# Tuning a nanobody against a flavodoxin-like protein

The starting design was a nanobody of 112 residues with no settled position on its target, a flavodoxin-like domain-containing protein from an Acidimicrobiaceae bacterium. The target sequence may cover just one domain of that protein.

Target sequence: MNVLVTYSSRSGNTERTAEYIGGEFASRGHDVLVRPWDGLDFAEVSAADLVCVGTWVHGLFVVGQHAADTDRLRKMPMLWNKPVAAFMTYALNAGQAIDDMAEFLEQDMGANVIAGQSMRAKDAAKLVPGFVDDVLARVKVTA

Starting nanobody: EVQLVESGGGLVQAGGSLRLSCVASGITFGVLEIAWYRQPPGNERDWVATIKRRTTEYADSVKGRFTVSRDNAKNTLYLQMNSLEPEDTATYYCWDKVLNIWGQGTLVTVSS

Modelled complex:
Amino acid sequence: MNVLVTYSSRSGNTERTAEYIGGEFASRGHDVLVRPWDGLDFAEVSAADLVCVGTWVHGLFVVGQHAADTDRLRKMPMLWNKPVAAFMTYALNAGQAIDDMAEFLEQDMGANVIAGQSMRAKDAAKLVPGFVDDVLARVKVTA
Amino acid sequence: EVQLVESGGGLVQAGGSLRLSCVASGITFGVLEIAWYRQPPGNERDWVATIKRRTTEYADSVKGRFTVSRDNAKNTLYLQMNSLEPEDTATYYCWDKVLNIWGQGTLVTVSS
């Protein structure tokens, strides 16, 4: 399966998590491309059987946490009916940001969101195998 | 390997309250649709409540008495049942719609 893992990252936490996810899919025999959101090509998105889309949690803990960089997400190629797994990294509190990101990907990008998970950045390496298990189980059903 | 496990069932008097839990393993509840169903003795499974992200929906028979919620950190779905009536007696199941996976169920008995 062709897997695209694409991300926006400020401090490197989301980038490292994307690399962990890509490595996990590759270790399971998939063809993997890991790319930042910037410079994504329509051909790269079109060729993917699965797209993992990630960013970090941004916002004040009281006012609300939200997915960072969603304005730049609108400049990505549309994800019409593409199976999409969302991931987010956070330091302390994810709030409801993953739900908002999933809704954005479906409503504004046309994605078929099949999974979504927030990962505390320091735990990402430990959590990624379980995330990939979940995504693979769900993509099998939706294919 | 993928499992949903309900717990919290038991015997309770009419008017009482009970909280059911559904813990997922091998999958993450996350952003997808998860539901509670119940099967009264000798009857079909009936829909009780659904949660998809932040949106909740309830069957008319439980609206105002039951509340569904989700704790993503614990990968757990809850059903808070208040003002229980004998007709709420059933085996309660959680269900992941996408995978079409059911838990084993937890029995709730409401006595008069």

All structures and outcomes here were computed, and none was checked by experiment. Residues are numbered sequentially along each chain, without an antibody numbering scheme. Each trial was compared with the working design, the best one up to that point.

## Trial 1: Gly26Arg, Asp96Ser and Val98Tyr

This trial changed the binder's glycine 26 to arginine in CDR1, and aspartate 96 to serine and valine 98 to tyrosine in CDR3. None of the old residues had reliable contacts.

The calculation disfavored the combination, and it was dropped. The variant also lacked a dependable pose, so no contacts could explain the result.

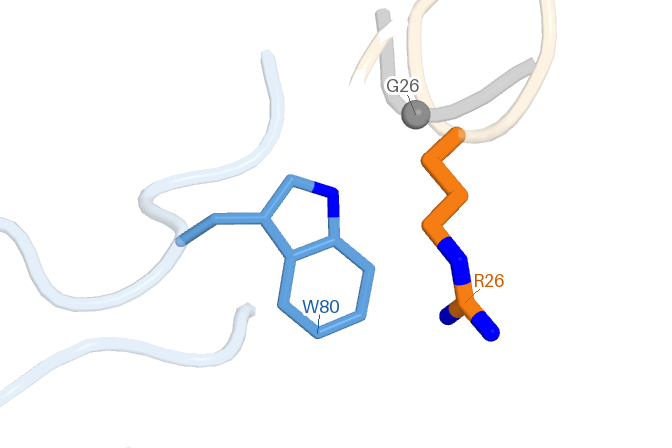
Gly26Arg near target Trp80, with the old binder laid onto the new pose, the old residue in gray, the new in orange and the target in blue. Each close-up shows one of several predicted models, with close polar atoms joined by dashes; the description keeps to bonds found in a majority of the models.

## Trial 2: Gly30Glu, Arg53Phe and Thr55Lys

Still without known contacts, the binder had glycine 30 changed to glutamate in CDR1, and arginine 53 to phenylalanine and threonine 55 to lysine in CDR2.

Together these were predicted to strengthen binding, and they were kept. A credible pose now appeared. Glu30 lay against target Ile98, Gln117 and Ser118, hydrogen bonding to both the backbone and side chain of Ser118, a strand residue. Phe53 rested on target Val113 and on Ala102, Glu103 and Glu106 of a helix, while Lys55 only grazed target Glu103 and Gln107. Polar anchoring and aromatic packing may both have helped, but this trial could not separate them.

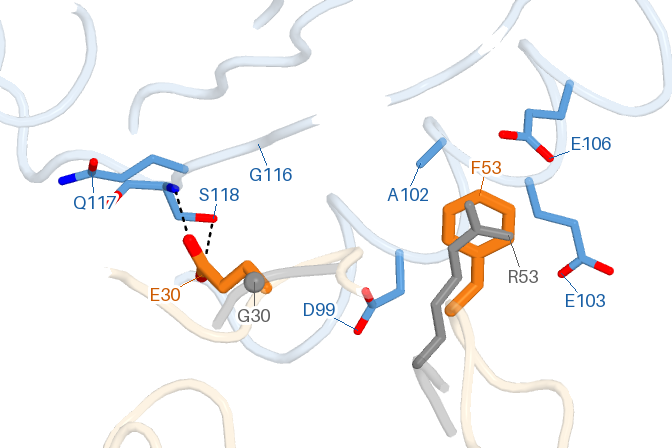
Arg53Phe and Gly30Glu with target Ala102, Glu103, Glu106, Gln117 and Ser118.

## Trial 3: Val31Ile, Arg54Lys and Val98Lys

Next came valine 31 to isoleucine, arginine 54 to lysine and valine 98 to lysine. The binder's Val31 had touched target Ile98, Ala102, Ala115 and Gly116, with a backbone hydrogen bond to Asp99. Arg54 had hydrogen bonded to target Gln96 and formed a salt bridge with Asp100, and Val98 had leaned on target Arg138.

The predicted effect was negative, so the working design stood. Ile31 lost the backbone bond. Lys54 kept the salt bridge but lost target Gln96, perhaps because lysine offers fewer hydrogen-bonding options than arginine. Lys98 left target Arg138 for a hydrogen bond to Asn112. Any of these could have contributed.

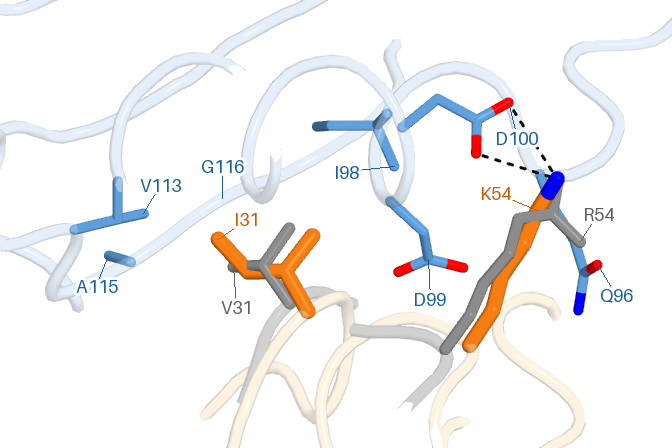
Val31Ile and Arg54Lys with target Gln96, Ile98, Asp99, Asp100 and Gly116.

## Trial 4: Glu30Lys

The binder's Glu30, hydrogen bonded to target Ser118, was changed alone: glutamate 30 to lysine.

This variant was expected to be a much weaker binder and was discarded. It no longer had a trustworthy pose. Lysine reverses the charge and cannot accept hydrogen bonds as a carboxylate does, which suggests that the Ser118 bonds helped hold the nanobody in place.

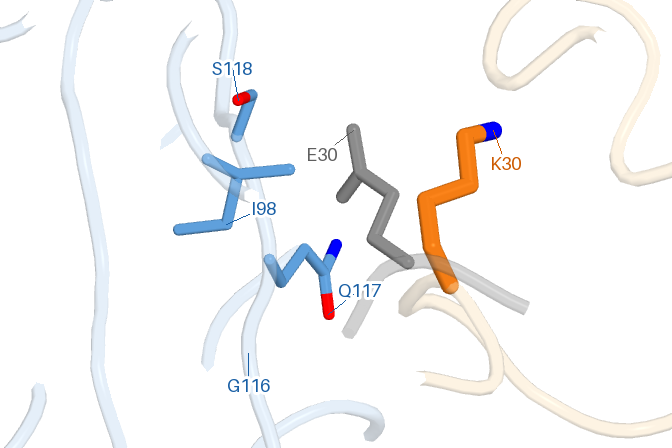
Glu30Lys with target Ile98, Gly116, Gln117 and Ser118.

## Trial 5: Thr28Ser

In CDR1, threonine 28 to serine removed a methyl group from a residue that hydrogen bonded to the backbone of target Gly116 and touched Gln117.

The calculation favored it, and Ser28 joined the working design. Serine made the same contacts, so they did not explain the gain. The hydroxyl was apparently sufficient here.

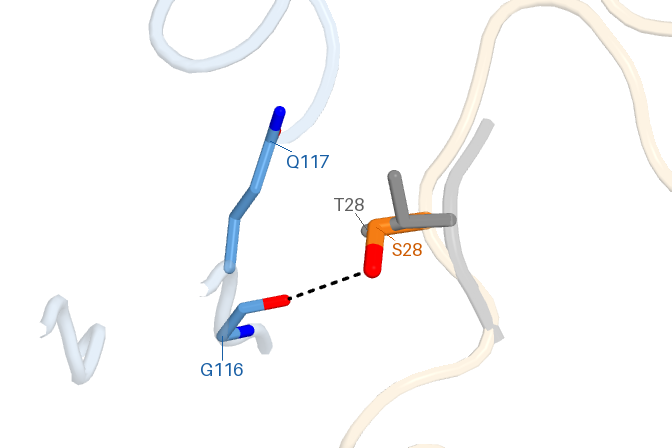
Thr28Ser beside target Gly116 and Gln117.

## Trial 6: Leu32Gln, Phe53Lys and Asp96Gln

This trial combined leucine 32 to glutamine, phenylalanine 53 to lysine and aspartate 96 to glutamine. The binder's Leu32 had packed against target Arg138, and its Asp96 had formed a salt bridge with that same arginine. Phe53 had covered target Asp99, Ala102, Glu103 and Glu106.

Predicted binding weakened sharply, and the set was rejected. The pose became unreliable. Removing two hydrophobic side chains and a charge pair at once was probably too much, though no single substitution could be blamed.

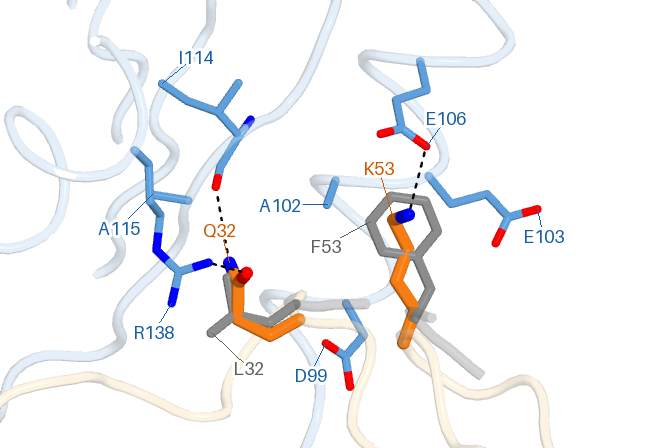
Phe53Lys and Leu32Gln with target Ala102, Glu103, Glu106 and Arg138.

## Trial 7: Leu32Glu

Leucine 32 to glutamate put a negative charge on the CDR1 residue that lay against target Arg138.

The predicted effect was strongly negative, and leucine stayed. Glu32 did form a salt bridge with Arg138. The binder's Ser28 also gained a backbone hydrogen bond to that arginine, while losing target Gln117. Stripping water from a carboxylate is costly, and in a spot that seems to suit a hydrophobic residue, the salt bridge may not have repaid that cost.

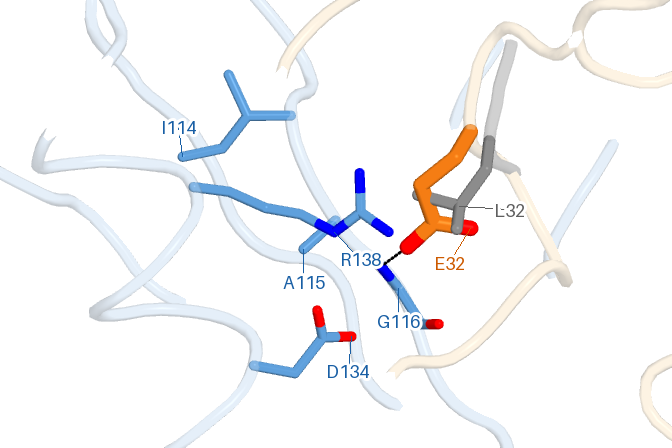
Leu32Glu with target Ile114, Ala115, Asp134 and Arg138.

## Trial 8: Leu99Pro

In CDR3, leucine 99 to proline replaced a side chain resting on target Ala137 and Arg138, both in a helix.

This was predicted to weaken binding and was not kept. Pro99 only brushed target Arg138 and Val141, and the binder's Val98 lost Arg138 too. In CDR2, Lys55 gained a salt bridge to target Glu103, and Arg54 shifted its packing from Gln96 to Asp100. Proline's short, rigid ring probably could not cover the helix as leucine had.

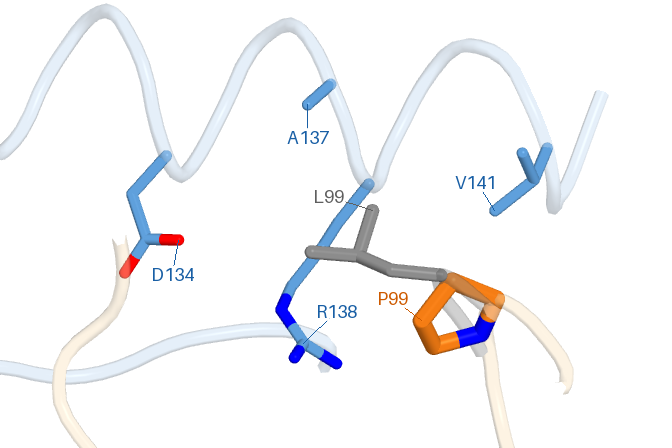
Leu99Pro with target Ala137, Arg138 and Val141.

## Trial 9: Asp96Tyr

Aspartate 96 to tyrosine altered the CDR3 residue that formed a salt bridge with target Arg138.

The calculation heavily disfavored it, so aspartate remained. Tyr96 made a hydrogen bond to Arg138, while the binder's Leu99 lost that arginine and its Val98 picked up target Val141. A bulky neutral ring seemed a poor stand-in for a compact charge partner.

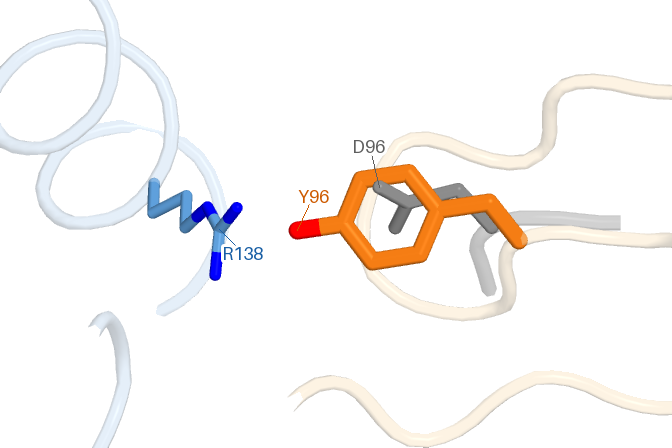
Asp96Tyr beside target Arg138.

## Trial 10: Val98Ile

Valine 98 to isoleucine added one carbon to a CDR3 side chain that touched target Arg138.

The result was expected to be a stronger binder and became the working design. The binder's Ile98 kept Arg138 and also reached target Ile114, plausibly extending the hydrophobic contact. CDR1 adjusted as well: Ser28 gained backbone hydrogen bonds to target Asp134 and Arg138, and Val31 traded packing on Ala115 for Asp99.

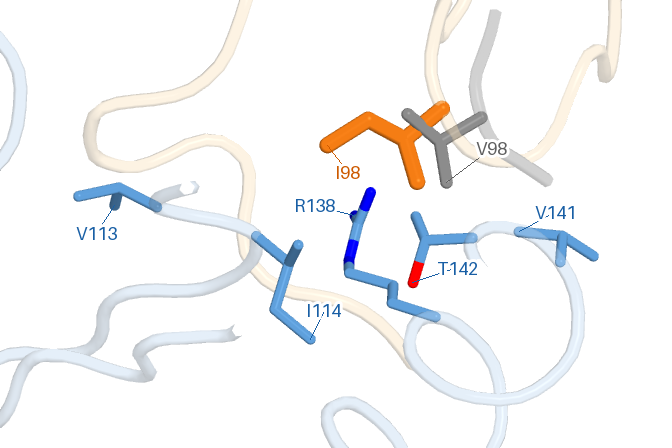
Val98Ile with target Val113, Ile114, Arg138 and Val141.

## Trial 11: Leu99Phe

Leucine 99 to phenylalanine enlarged the binder residue lying on target Ala137 and Arg138.

The predicted effect was a large loss of binding, and the substitution was dropped. Phe99 kept both contacts and added target Val141. Contacts shifted elsewhere, however, with the binder's Ser28 losing target Gln117, Leu32 losing Ile114, and Val31 moving from Asp99 toward Val113 and Ala115. The ring may have nudged CDR1 out of its preferred fit.

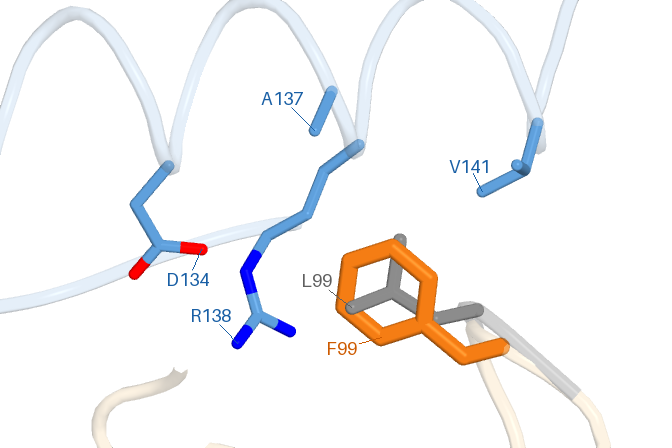
Leu99Phe with target Asp134, Ala137, Arg138 and Val141.

## Trial 12: Val31Gly

Valine 31 to glycine removed a CDR1 side chain that touched target Ile98, Asp99, Ala102 and Gly116. The valine's backbone also hydrogen bonded to Asp99.

This was predicted to strengthen binding and was carried forward. Gly31 retained only the backbone bond. Lost packing does not explain a gain, but glycine may have relieved crowding or let the loop adopt a more comfortable shape.

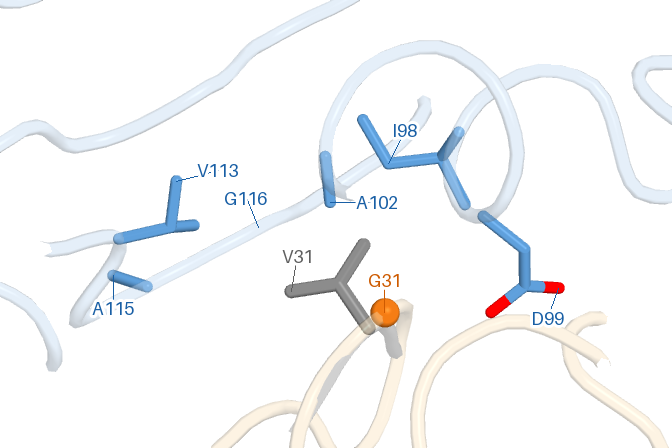
Val31Gly with target Ile98, Asp99, Ala102 and Gly116.

## Trial 13: Leu99Val

Leucine 99 to valine shortened the binder's side chain against target Ala137 and Arg138.

The calculation disfavored the change, leaving leucine in place. Val99 reached Arg138 but not Ala137, and the binder's Ser28 lost target Gln117. With proline, phenylalanine and valine all faring worse, this site appeared to need leucine's length and shape as well as its hydrophobicity.

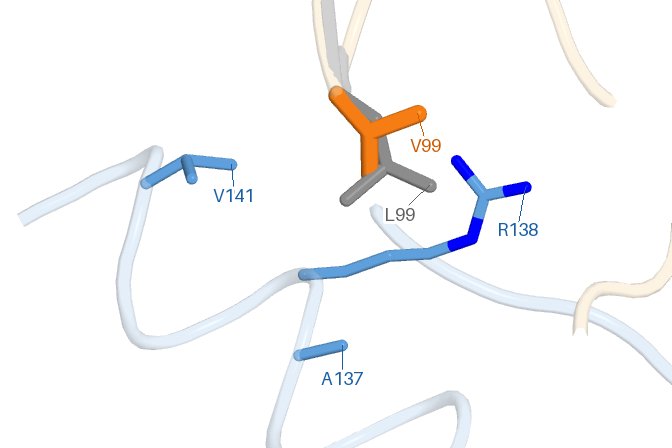
Leu99Val with target Ala137, Arg138 and Val141.

## Trial 14: Ser28Asn, Gly31Ile and Arg54Ser

This trial made serine 28 to asparagine, glycine 31 to isoleucine and arginine 54 to serine. The binder's Ser28 had hydrogen bonded to target Gly116, Asp134 and Arg138, and Gly31 to Asp99. Arg54 had engaged target Gln96 and Asp100.

The variant was expected to bind far more weakly and was set aside. Asn28 and Ser54 made only glancing contacts. Ile31 packed against target Ile98, Ala102, Ala115 and Gly116 but, as in trial 3, lacked the backbone bond. The binder's Ile27 and Leu32 also lost packing. The missing polar contacts probably mattered, though their individual shares were unknown.

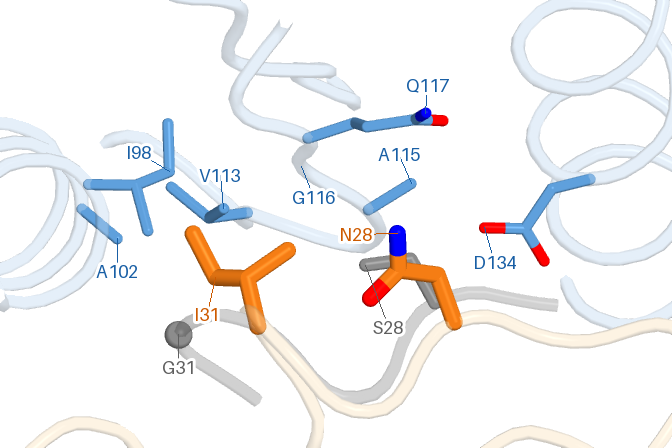
Gly31Ile and Ser28Asn with target Ile98, Ala102, Gly116, Gln117 and Asp134.

## Trial 15: Glu30Ser

Glutamate 30 to serine shortened the binder residue that touched target Ile98 and Gln117 and hydrogen bonded to Ser118.

The predicted effect was strongly negative, and glutamate was retained. Ser30 touched only target Ile98. The binder's Ser28 lost target Gln117, while Leu32 gained Val113. Serine was presumably too short to reach Ser118. Together with the lysine result, this suggested a need for both reach and a hydrogen-bond acceptor.

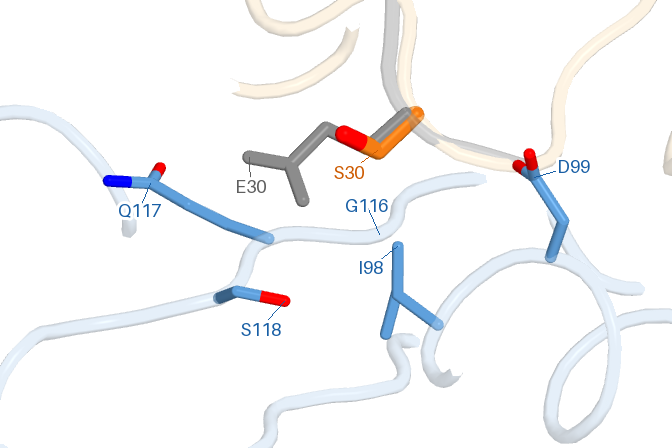
Glu30Ser with target Ile98, Gln117 and Ser118.

## The final design

The best design overall came from trial 12. It differed from the start by Thr28Ser, Gly30Glu, Val31Gly, Arg53Phe, Thr55Lys and Val98Ile, had a confidently modelled interface, and was expected to be a much stronger binder.

Final nanobody: EVQLVESGGGLVQAGGSLRLSCVASGISFEGLEIAWYRQPPGNERDWVATIKFRKTEYADSVKGRFTVSRDNAKNTLYLQMNSLEPEDTATYYCWDKILNIWGQGTLVTVSS

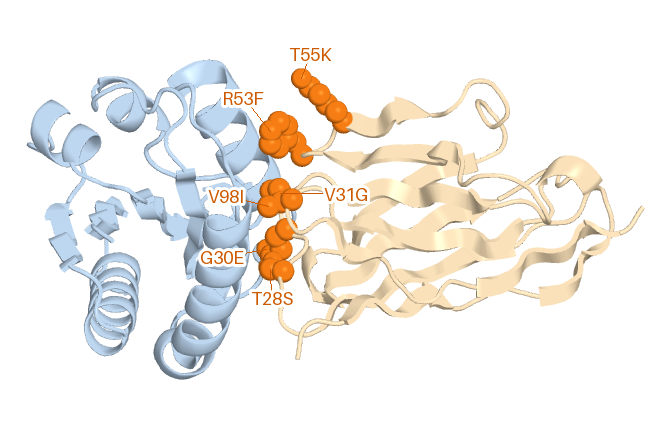
The final complex, with the target in pale blue, the binder in pale orange and the side chains that differ from the start as orange spheres.

## What this target wants from a binder

Along the target's strand from Ala115 to Ser118, the predictions favored a CDR1 with serine at 28 bonding to Gly116 and glutamate at 30 reaching Ser118. At binder position 31 they favored glycine, whose backbone bonded to target Asp99.

Around target Arg138, they favored a charge partner, the binder's Asp96, alongside aliphatic side chains. The binder's Leu32 and Ile98 also reached target Ile114, and its Leu99 covered Ala137.

On the target's acidic helix, the preferred model placed the binder's Phe53 over Ala102, flanked by salt bridges from Lys52 to target Glu106, Arg54 to Asp100 and Lys55 to Glu103. Framework residues Arg70 and Asn72 engaged target Asp99. None of these binder positions was varied alone, so their individual roles were less certain.

The predictions argued against lysine or serine at binder position 30, glutamate at 32, tyrosine at 96, and proline, valine or phenylalanine at 99. Neither a new salt bridge nor extra packing guaranteed a gain, and the calculation tended to favor small adjustments that preserved the key hydrogen bonds.